# Substitutions in a nanobody designed against a CSD domain-containing protein

The target is a CSD domain-containing protein from Rhodobacterales.

Target sequence: MALEPARVKWFDKGKGFGFANVFGAADDVFIHAEVLRVSGLSDLMAGEAVALRIIAGRRGRMAVQVLPWDAATRTAA

Starting nanobody, numbered sequentially along the chain: QVQLQESGGGLVQPGGSLRLSCAASGSTSGILATGWYRQPPGKQREWVATIIGEDLIFYADSVKGRFAISRDNAKNTVYLQMNDLKPEDTAVYYCNAITRLSQSWGQGTQVTVSS

Folding the sequences together gives this model.
């Protein structure tokens, strides 16, 4: 399951979810707050670059892991 | 590193049930999410179900209401309870574990649903 580069569209900590856009794709990827928590994160900022592992759900794609982009590029080095 | 071993596959009649197990060993405290995937004969591998953290669960539409994913943390094992099995559920079933920096796949277990 590949890491996909994406940019955070928005994340609402109070609602417990947000969305990111995968670079080169038109669709949004759903991000649940629990996925952030298990990934070691508490929040995301609009415009932030991330790497996502993604599953395909009925209502679109969903993240199962979120990495800050710098963390993802360190594993590639 | 995490090693995964699937078990519980077999031959069942339509309408039957099976329970698959995915036993994890190694650095299991680093597992963030565990999922089930399947590859039907002559088809691409497809996502089935995922459990994230303690209780965030998602299912593919084709199995929702028939399959249930669960976890036993004491045994480092994730289960897939498959009920009301159909011939279309025939596939090799794989489990996948996601860690912070990598992922692991099991070798698969065959499920065959045939009259």
């Amino acid at each position: 399951m590949a890491l996909e580069p994406a940019r955070v569209k928005w994340f609402d900590k109070g609602k417990g979810f947000g969305f990111a856009n995968v670079f080169g794709a038109a669709d949004d990827v759903f991000i649940h707050a629990e996925v952030l928590r298990v990934s070691g994160l508490s929040d995301l900022m609009a415009g932030e670059a991330v790497a996502l592992r993604i599953i395909a759900g009925r209502r679109g794609r969903m993240a199962v892991q979120v990495l800050p982009w710098d963390a993802a590029t360190r594993t590639a080095a | 590193q995490v090693q995964l071993q699937e078990s519980g596959g077999g031959l069942v009649q339509p309408g039957g049930s099976l329970r698959l197990s995915c036993a994890a060993s190694g650095s299991t405290s680093g597992i963030l999410a565990t999922g089930w995937y399947r590859q039907p004969p002559g088809k691409q591998r497809e996502w089935v179900a995922t459990i994230i953290g303690e209780d965030l669960i998602f299912y593919a539409d084709s199995v929702k209401g028939r399959f249930a994913i669960s976890r036993d943390n004491a045994k480092n094992t994730v289960y897939l309870q498959m009920n009301d099995l159909k011939p279309e559920d025939t596939a090799v079933y794989y489990c996948n574990a996601i860690t912070r920096l990598s992922q692991s796949w099991g070798q698969g277990t065959q499920v065959t649903v045939s009259s």

All structures and changes in binding described here are computational predictions, not measurements.

## T50S and L56Q

The first design alters CDR2 of the starting nanobody, which serves as the reference until another design improves on it. Binder T50 grazes target I55 and V64, while binder L56 lies against target H32 and E34. The design underperforms severely in silico, and no reliable binding arrangement emerges. Both substitutions reduce nonpolar surface, which may matter, but their effects cannot be separated.

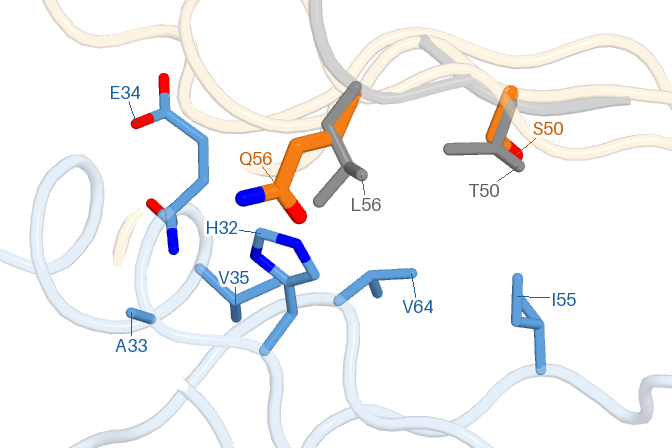
T50S and L56Q overlaid on the reference pose near target H32, E34, I55 and V64, with old side chains gray, new ones orange and target residues blue. The close-ups each come from a single predicted structure, whose polar contacts are dashed; a bond that most other predictions lack is treated as absent in the text.

## G53W and R100I

Binder G53, in CDR2, sits at the edge of target E34 and V38. In CDR3, R100 hydrogen-bonds to the backbone of target S39 and, through its own backbone, to Q65. Replacing both gives a design that underperforms by a wide margin in silico and cannot be placed with confidence. Tryptophan may crowd the site of the glycine, and isoleucine lacks the polar tip of arginine; either could be responsible.

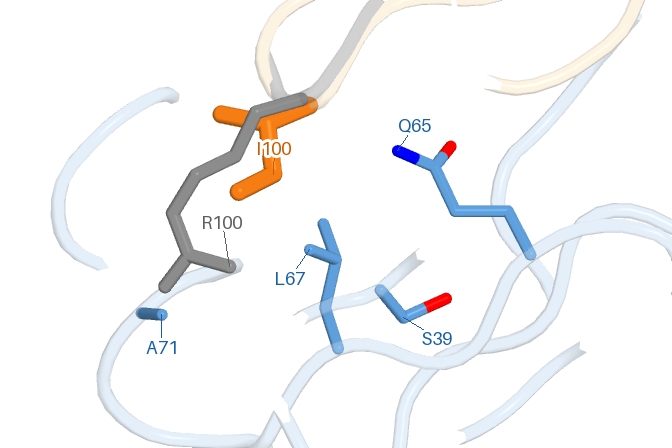
R100I overlaid on the reference pose, with target S39, Q65 and L67.

## L101E and Q103I

Both positions belong to the binder's CDR3. L101 touches target T75, and Q103 rests against target M1 while hydrogen-bonding to its backbone. In silico, the pair greatly underperforms the reference, leaving the binding geometry uncertain. A nonpolar contact residue has become charged and a hydrogen-bonding side chain has been removed, so there is more than one plausible cause.

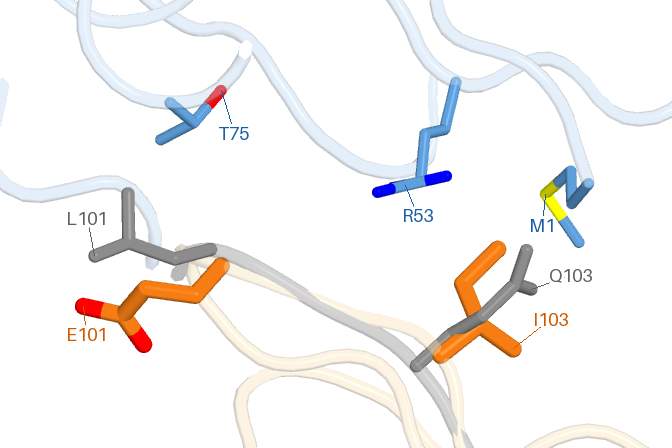
L101E and Q103I overlaid on the reference pose beside target M1, R53 and T75.

## Q103E

Here binder Q103, the partner of target M1, changes alone to a residue of almost identical shape. The design underperforms heavily in silico and has no dependable pose. Glutamate brings a negative charge and cannot donate a hydrogen bond as the amide can, suggesting that shape alone is insufficient here.

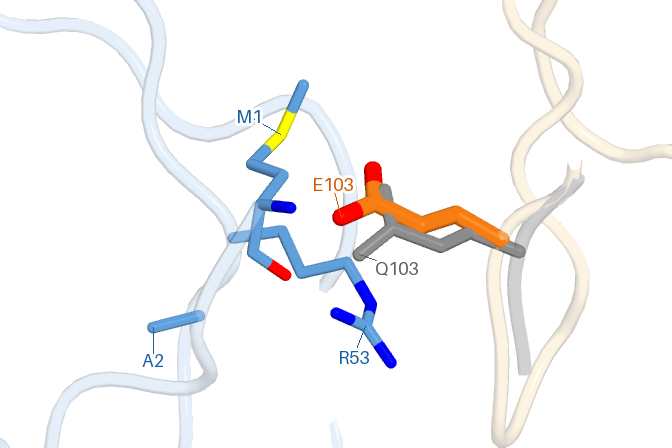
Q103E overlaid on the reference pose next to target M1, A2 and R53.

## L32W

Binder L32, in CDR1, makes a nonpolar contact with V38 on a target helix. With tryptophan in its place, the design underperforms in silico. The predicted complex is too uncertain to assign new contacts, although the indole ring may simply be too large for the space.

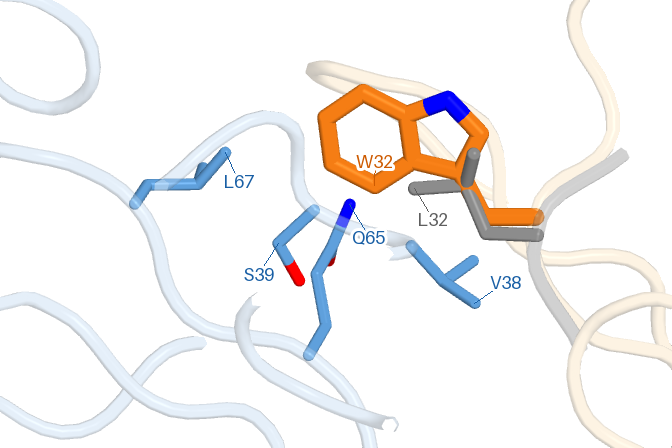
L32W with target V38, S39, Q65 and L67.

## I52V

Binder I52, in CDR2, nestles among the target valines V35, V38 and V64. Shortening it by a methylene group yields a design that outperforms the reference in silico and replaces it. V52 retains the same partners, while binder I98 loses its contact with target V64. The contacts do not explain the gain; perhaps the smaller branched side chain settles more easily into this hydrophobic patch.

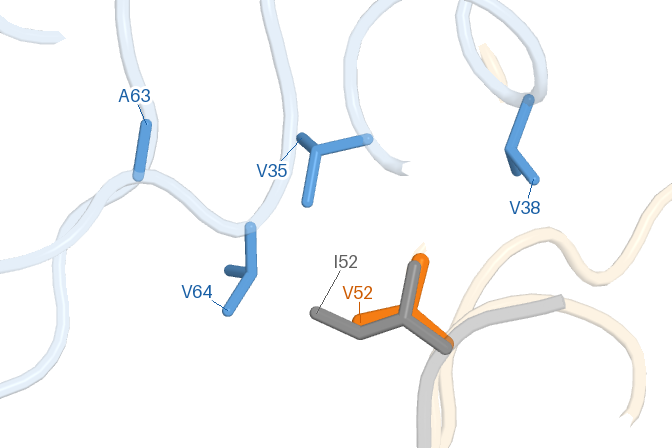
I52V among target V35, V38, A63 and V64.

## F58W and R100L

In the reference, now carrying V52, binder F58 of CDR2 lies against target I55 and M62, and binder R100 has a backbone hydrogen bond to target Q65. The double substitution underperforms markedly in silico, with no trustworthy placement on the target. The larger ring or the lost positive charge could account for this, and the design does not distinguish them.

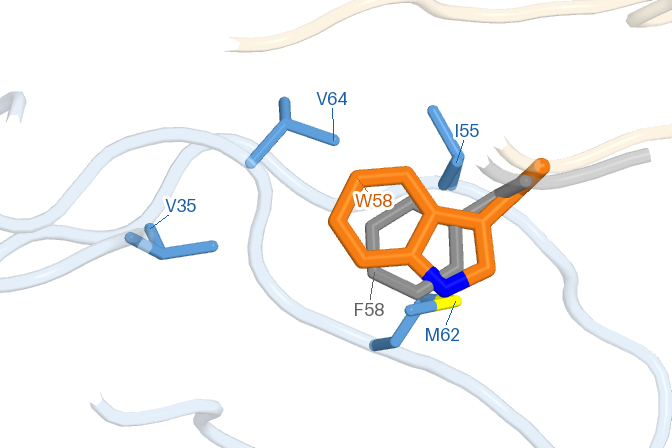
F58W with target V35, I55, M62 and V64.

## L32V and Q103D

This design shortens binder L32, which touches target V38, and binder Q103, which hydrogen-bonds to the target M1 backbone and now also contacts R53. It underperforms by far in silico, and its pose is unresolved. Both new side chains may fall short of their partners. As with glutamate earlier, an acid at binder position 103 shows no sign of profiting from the nearby target arginine.

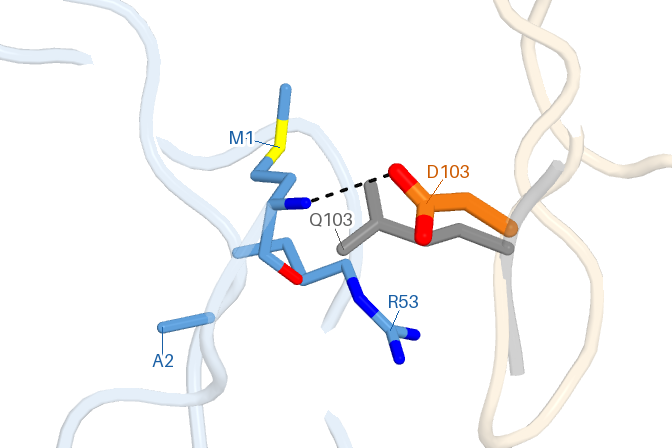
Q103D near target M1, A2 and R53.

## Q103L

Leucine replaces binder Q103, whose neighbours are target M1 and R53. The result is a design that strongly underperforms in silico and lacks a credible pose. Leucine offers similar bulk but no side-chain hydrogen bond, and this reference may depend on that polar anchor to the M1 backbone.

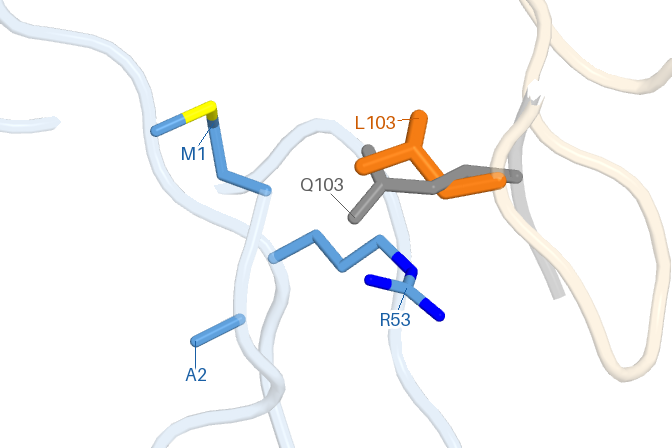
Q103L overlaid on the reference pose, with target M1, A2 and R53.

## L32F

Phenylalanine takes the place of binder L32 opposite target V38. In silico, this design underperforms drastically, and the nanobody's position cannot be established. Together with L32W, it suggests that aromatic rings suit this site poorly. Size cannot be the whole explanation, since the larger tryptophan costs less.

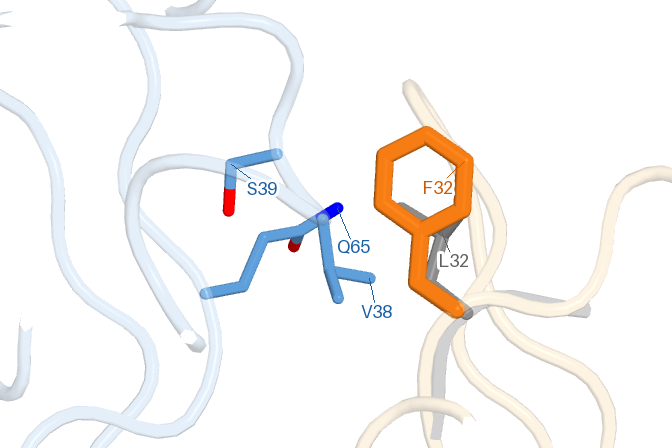
L32F beside target V38, S39 and Q65.

## F58Y

This substitution adds a hydroxyl to binder F58, whose ring meets I55 and M62 on the target's strands. The design underperforms the reference by a large margin in silico, without a well-defined complex. A hydroxyl pressed into nonpolar surroundings would need both room and a hydrogen-bond partner, and it may find neither.

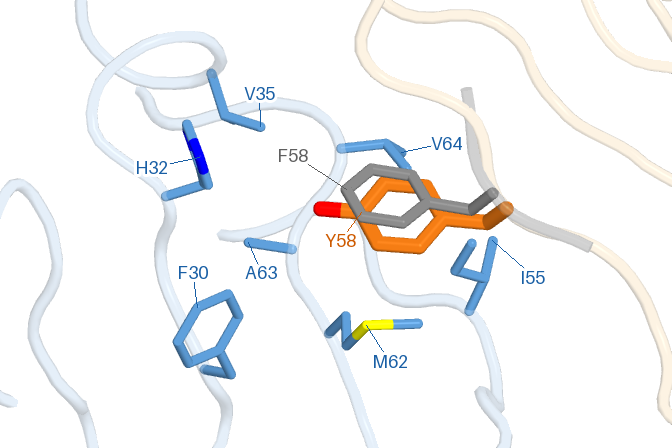
F58Y surrounded by target F30, H32, V35, I55, M62 and V64.

## R100V

Binder R100, linked through its backbone to target Q65, becomes valine. The design underperforms in silico. The hydrogen bond survives, as is possible for an interaction made by the main chain, so the contacts leave the decline unexplained. The length or charge of arginine may help, or a β-branched residue may suit the loop less well.

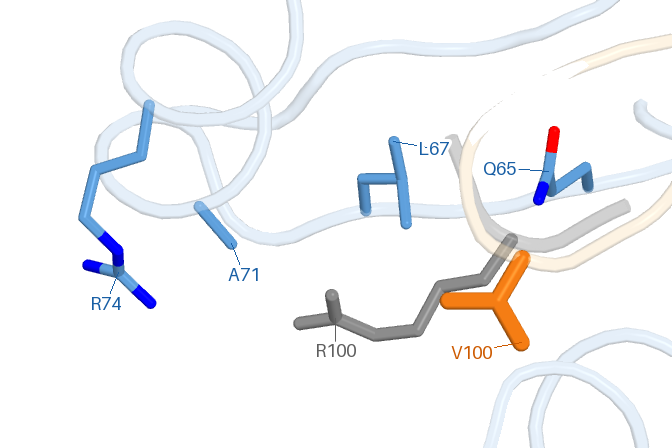
R100V with target Q65, L67, A71 and R74.

## L32N and Q103L

Asparagine replaces binder L32 at target V38, and leucine replaces binder Q103 at target M1 and R53. Together they outperform the reference in silico, and both are carried forward. N32 still touches V38 and adds a hydrogen bond to its backbone. L103 keeps contact with M1 and R53 but gives up the hydrogen bond to M1.

Because Q103L alone does so poorly in the same reference, L32N makes the difference between those two designs. A new polar anchor on the helix plausibly compensates for the one lost at M1. L32N is not tested alone, so whether L103 contributes or is merely tolerated remains open.

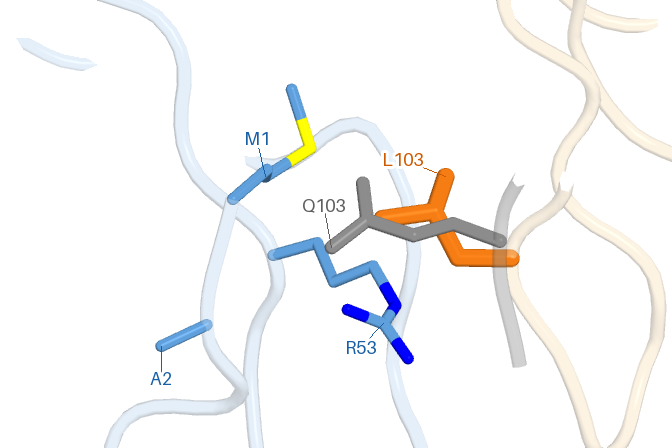
Q103L against target M1, A2 and R53.

## D55V

Binder D55, in CDR2, has no persistent contact with the target. Changing it to valine produces a design that outperforms in silico and becomes the reference. V55 lies against target E34, and the binder's E54 gains a backbone hydrogen bond to the same residue. Binder W47 also reaches target M62, and binder F58 reaches target F30. Removing a negative charge near E34 probably relieves repulsion and lets the loop sit closer.

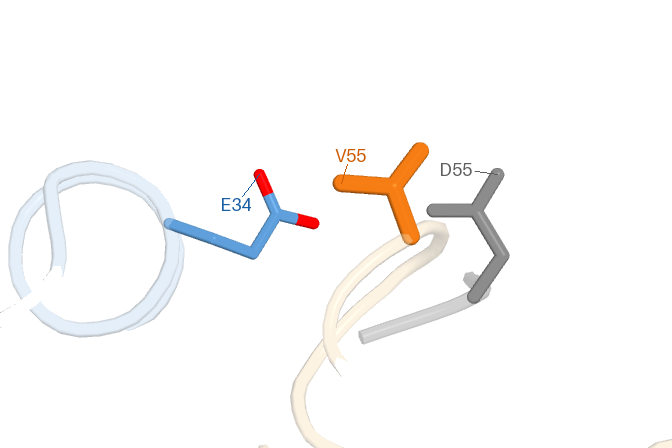
D55V next to target E34.

## G53L

Binder G53 only brushes E34, R37 and V38 of the target helix. Given a leucine side chain, the design underperforms sharply in silico. L53 and V52 of the binder both now contact target V38, but T50 and V52 lose target V64, and W47 loses target M62. The added bulk appears to draw CDR2 away from the strands, a reading also compatible with the earlier design containing G53W.

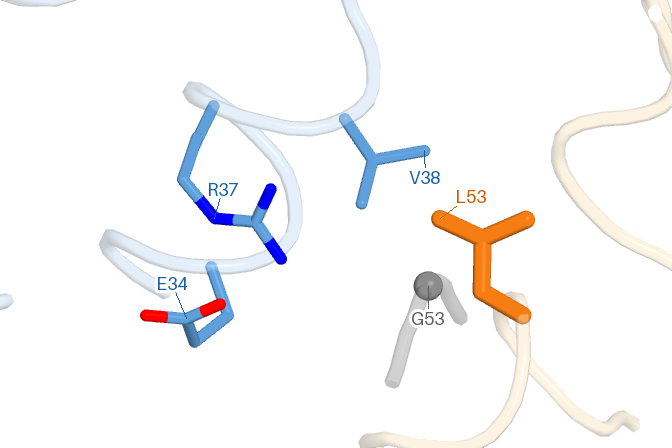
G53L facing target E34, R37 and V38.

## E54R

This substitution reverses the charge of binder E54, which uses its backbone to hydrogen-bond to target E34. The design performs on a par with the reference in silico and is not retained. The hydrogen bond persists, R54 comes close to the similarly charged target R37, and binder I98 loses contact with target V64. The main chain seems to matter more here than the side chain.

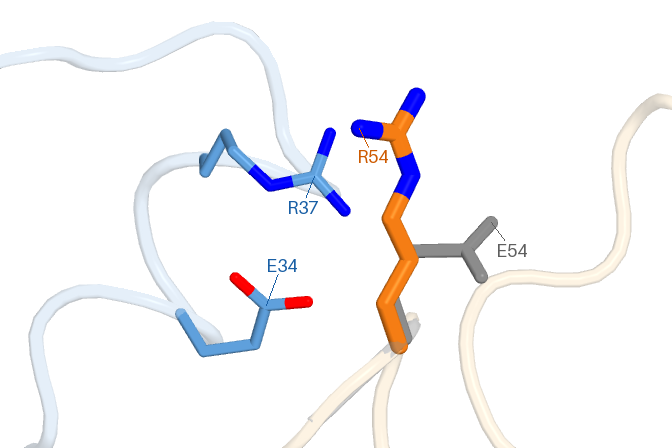
E54R with target E34 and R37.

## R100K

Lysine preserves the positive charge of binder R100, the residue whose backbone bonds to target Q65. In silico, the design essentially matches the reference, which is kept. K100 only skims target S39, Q65 and L67, and the hydrogen bond is no longer seen. Since valine keeps that bond yet underperforms, albeit in an earlier reference, a long, basic side chain may count for more than the bond itself.

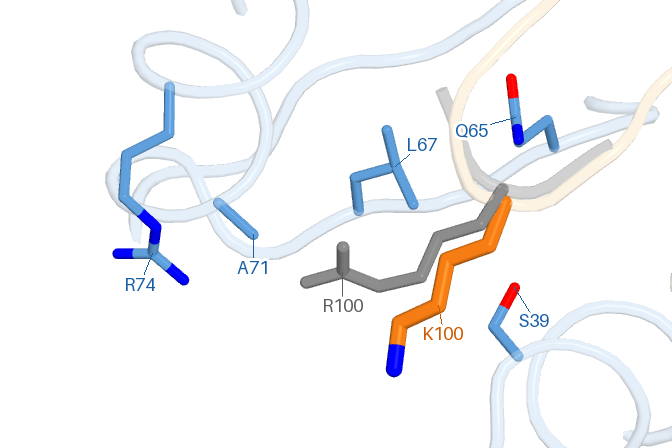
R100K near target S39, Q65, L67 and R74.

## L101Y

In the current reference, binder L101 has no lasting contact with the target. Tyrosine at this position neither outperforms nor underperforms in silico, and leucine stays. Y101 does reach target T75, but this contact near the end of the chain is probably too peripheral to matter.

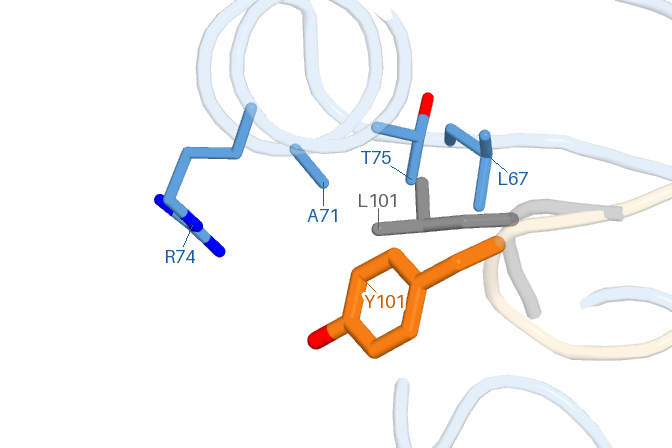
L101Y with target L67, A71, R74 and T75.

## V52Y and F58W

Both substitutions enlarge CDR2 residues. Binder V52 contacts target E34, V35 and V64, and binder F58 contacts target F30, I55, M62 and V64. The design underperforms substantially in silico, and no convincing complex is obtained. Two larger rings may overfill this closely fitted surface, though neither can be blamed individually.

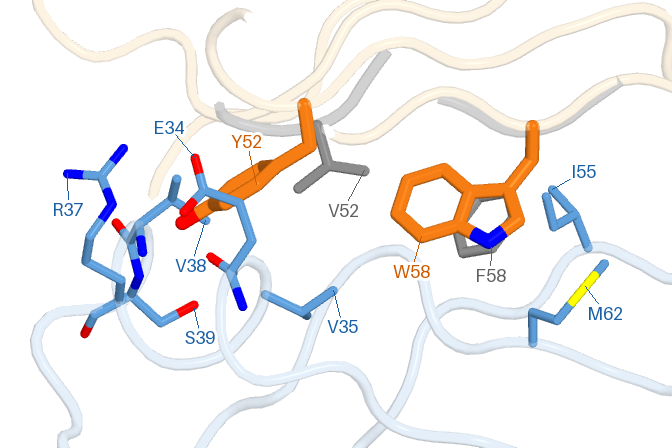
V52Y and F58W overlaid on the reference pose, with target E34, V35, V38, I55 and M62.

## The resulting design and the target's preferences

The best design is the one obtained with D55V, which also carries L32N, I52V and Q103L. It far outperforms the starting nanobody in silico, and its interface is predicted with confidence.

Final sequence: QVQLQESGGGLVQPGGSLRLSCAASGSTSGINATGWYRQPPGKQREWVATIVGEVLIFYADSVKGRFAISRDNAKNTVYLQMNDLKPEDTAVYYCNAITRLSLSWGQGTQVTVSS

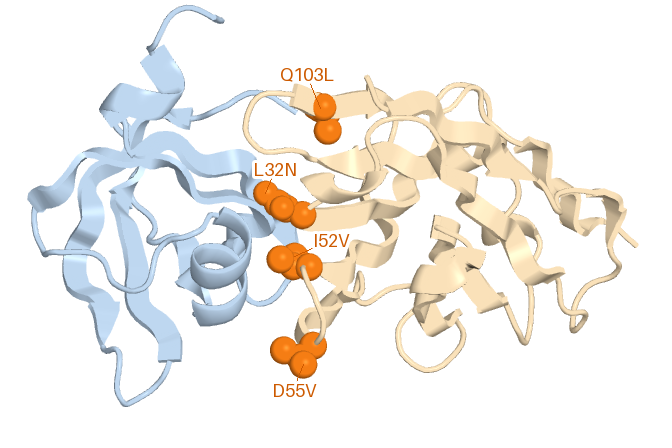
The final complex, with the target pale blue, the binder pale orange and side chains that differ from the start shown as orange spheres.

The predictions favor a close, nonpolar fit to the target surface formed by F30, V35, I55, M62 and V64. Binder CDR2 supplies much of it, with a compact valine at 52 and phenylalanine at 58, supported by T50 and framework W47. Along the target helix, they favor glycine at binder position 53 and valine in place of aspartate at 55, where it joins L56 against target E34. Binder position 54 works through its backbone and accepts either glutamate or arginine.

At target V38, the preferred partner is an asparagine at binder position 32, able to hydrogen-bond to the backbone. Leucine at 103, against target M1, is favored only in its company; with L32, glutamine does best there. The rest of CDR3 sets I98 against target R53, V64 and Q65 and bonds to Q65 through the backbone of T99 and R100. Position 100 does best with arginine or lysine, whereas 101 accepts leucine or tyrosine.

The predictions argue against aromatic rings at binder position 32, bulk at 53, a hydroxyl on the ring at 58, an acid at 55 or 103, and valine at 100. Larger rings at 52 and 58 are also suspect, although the evidence for tyrosine at 52 and tryptophan at 58 comes only from paired substitutions.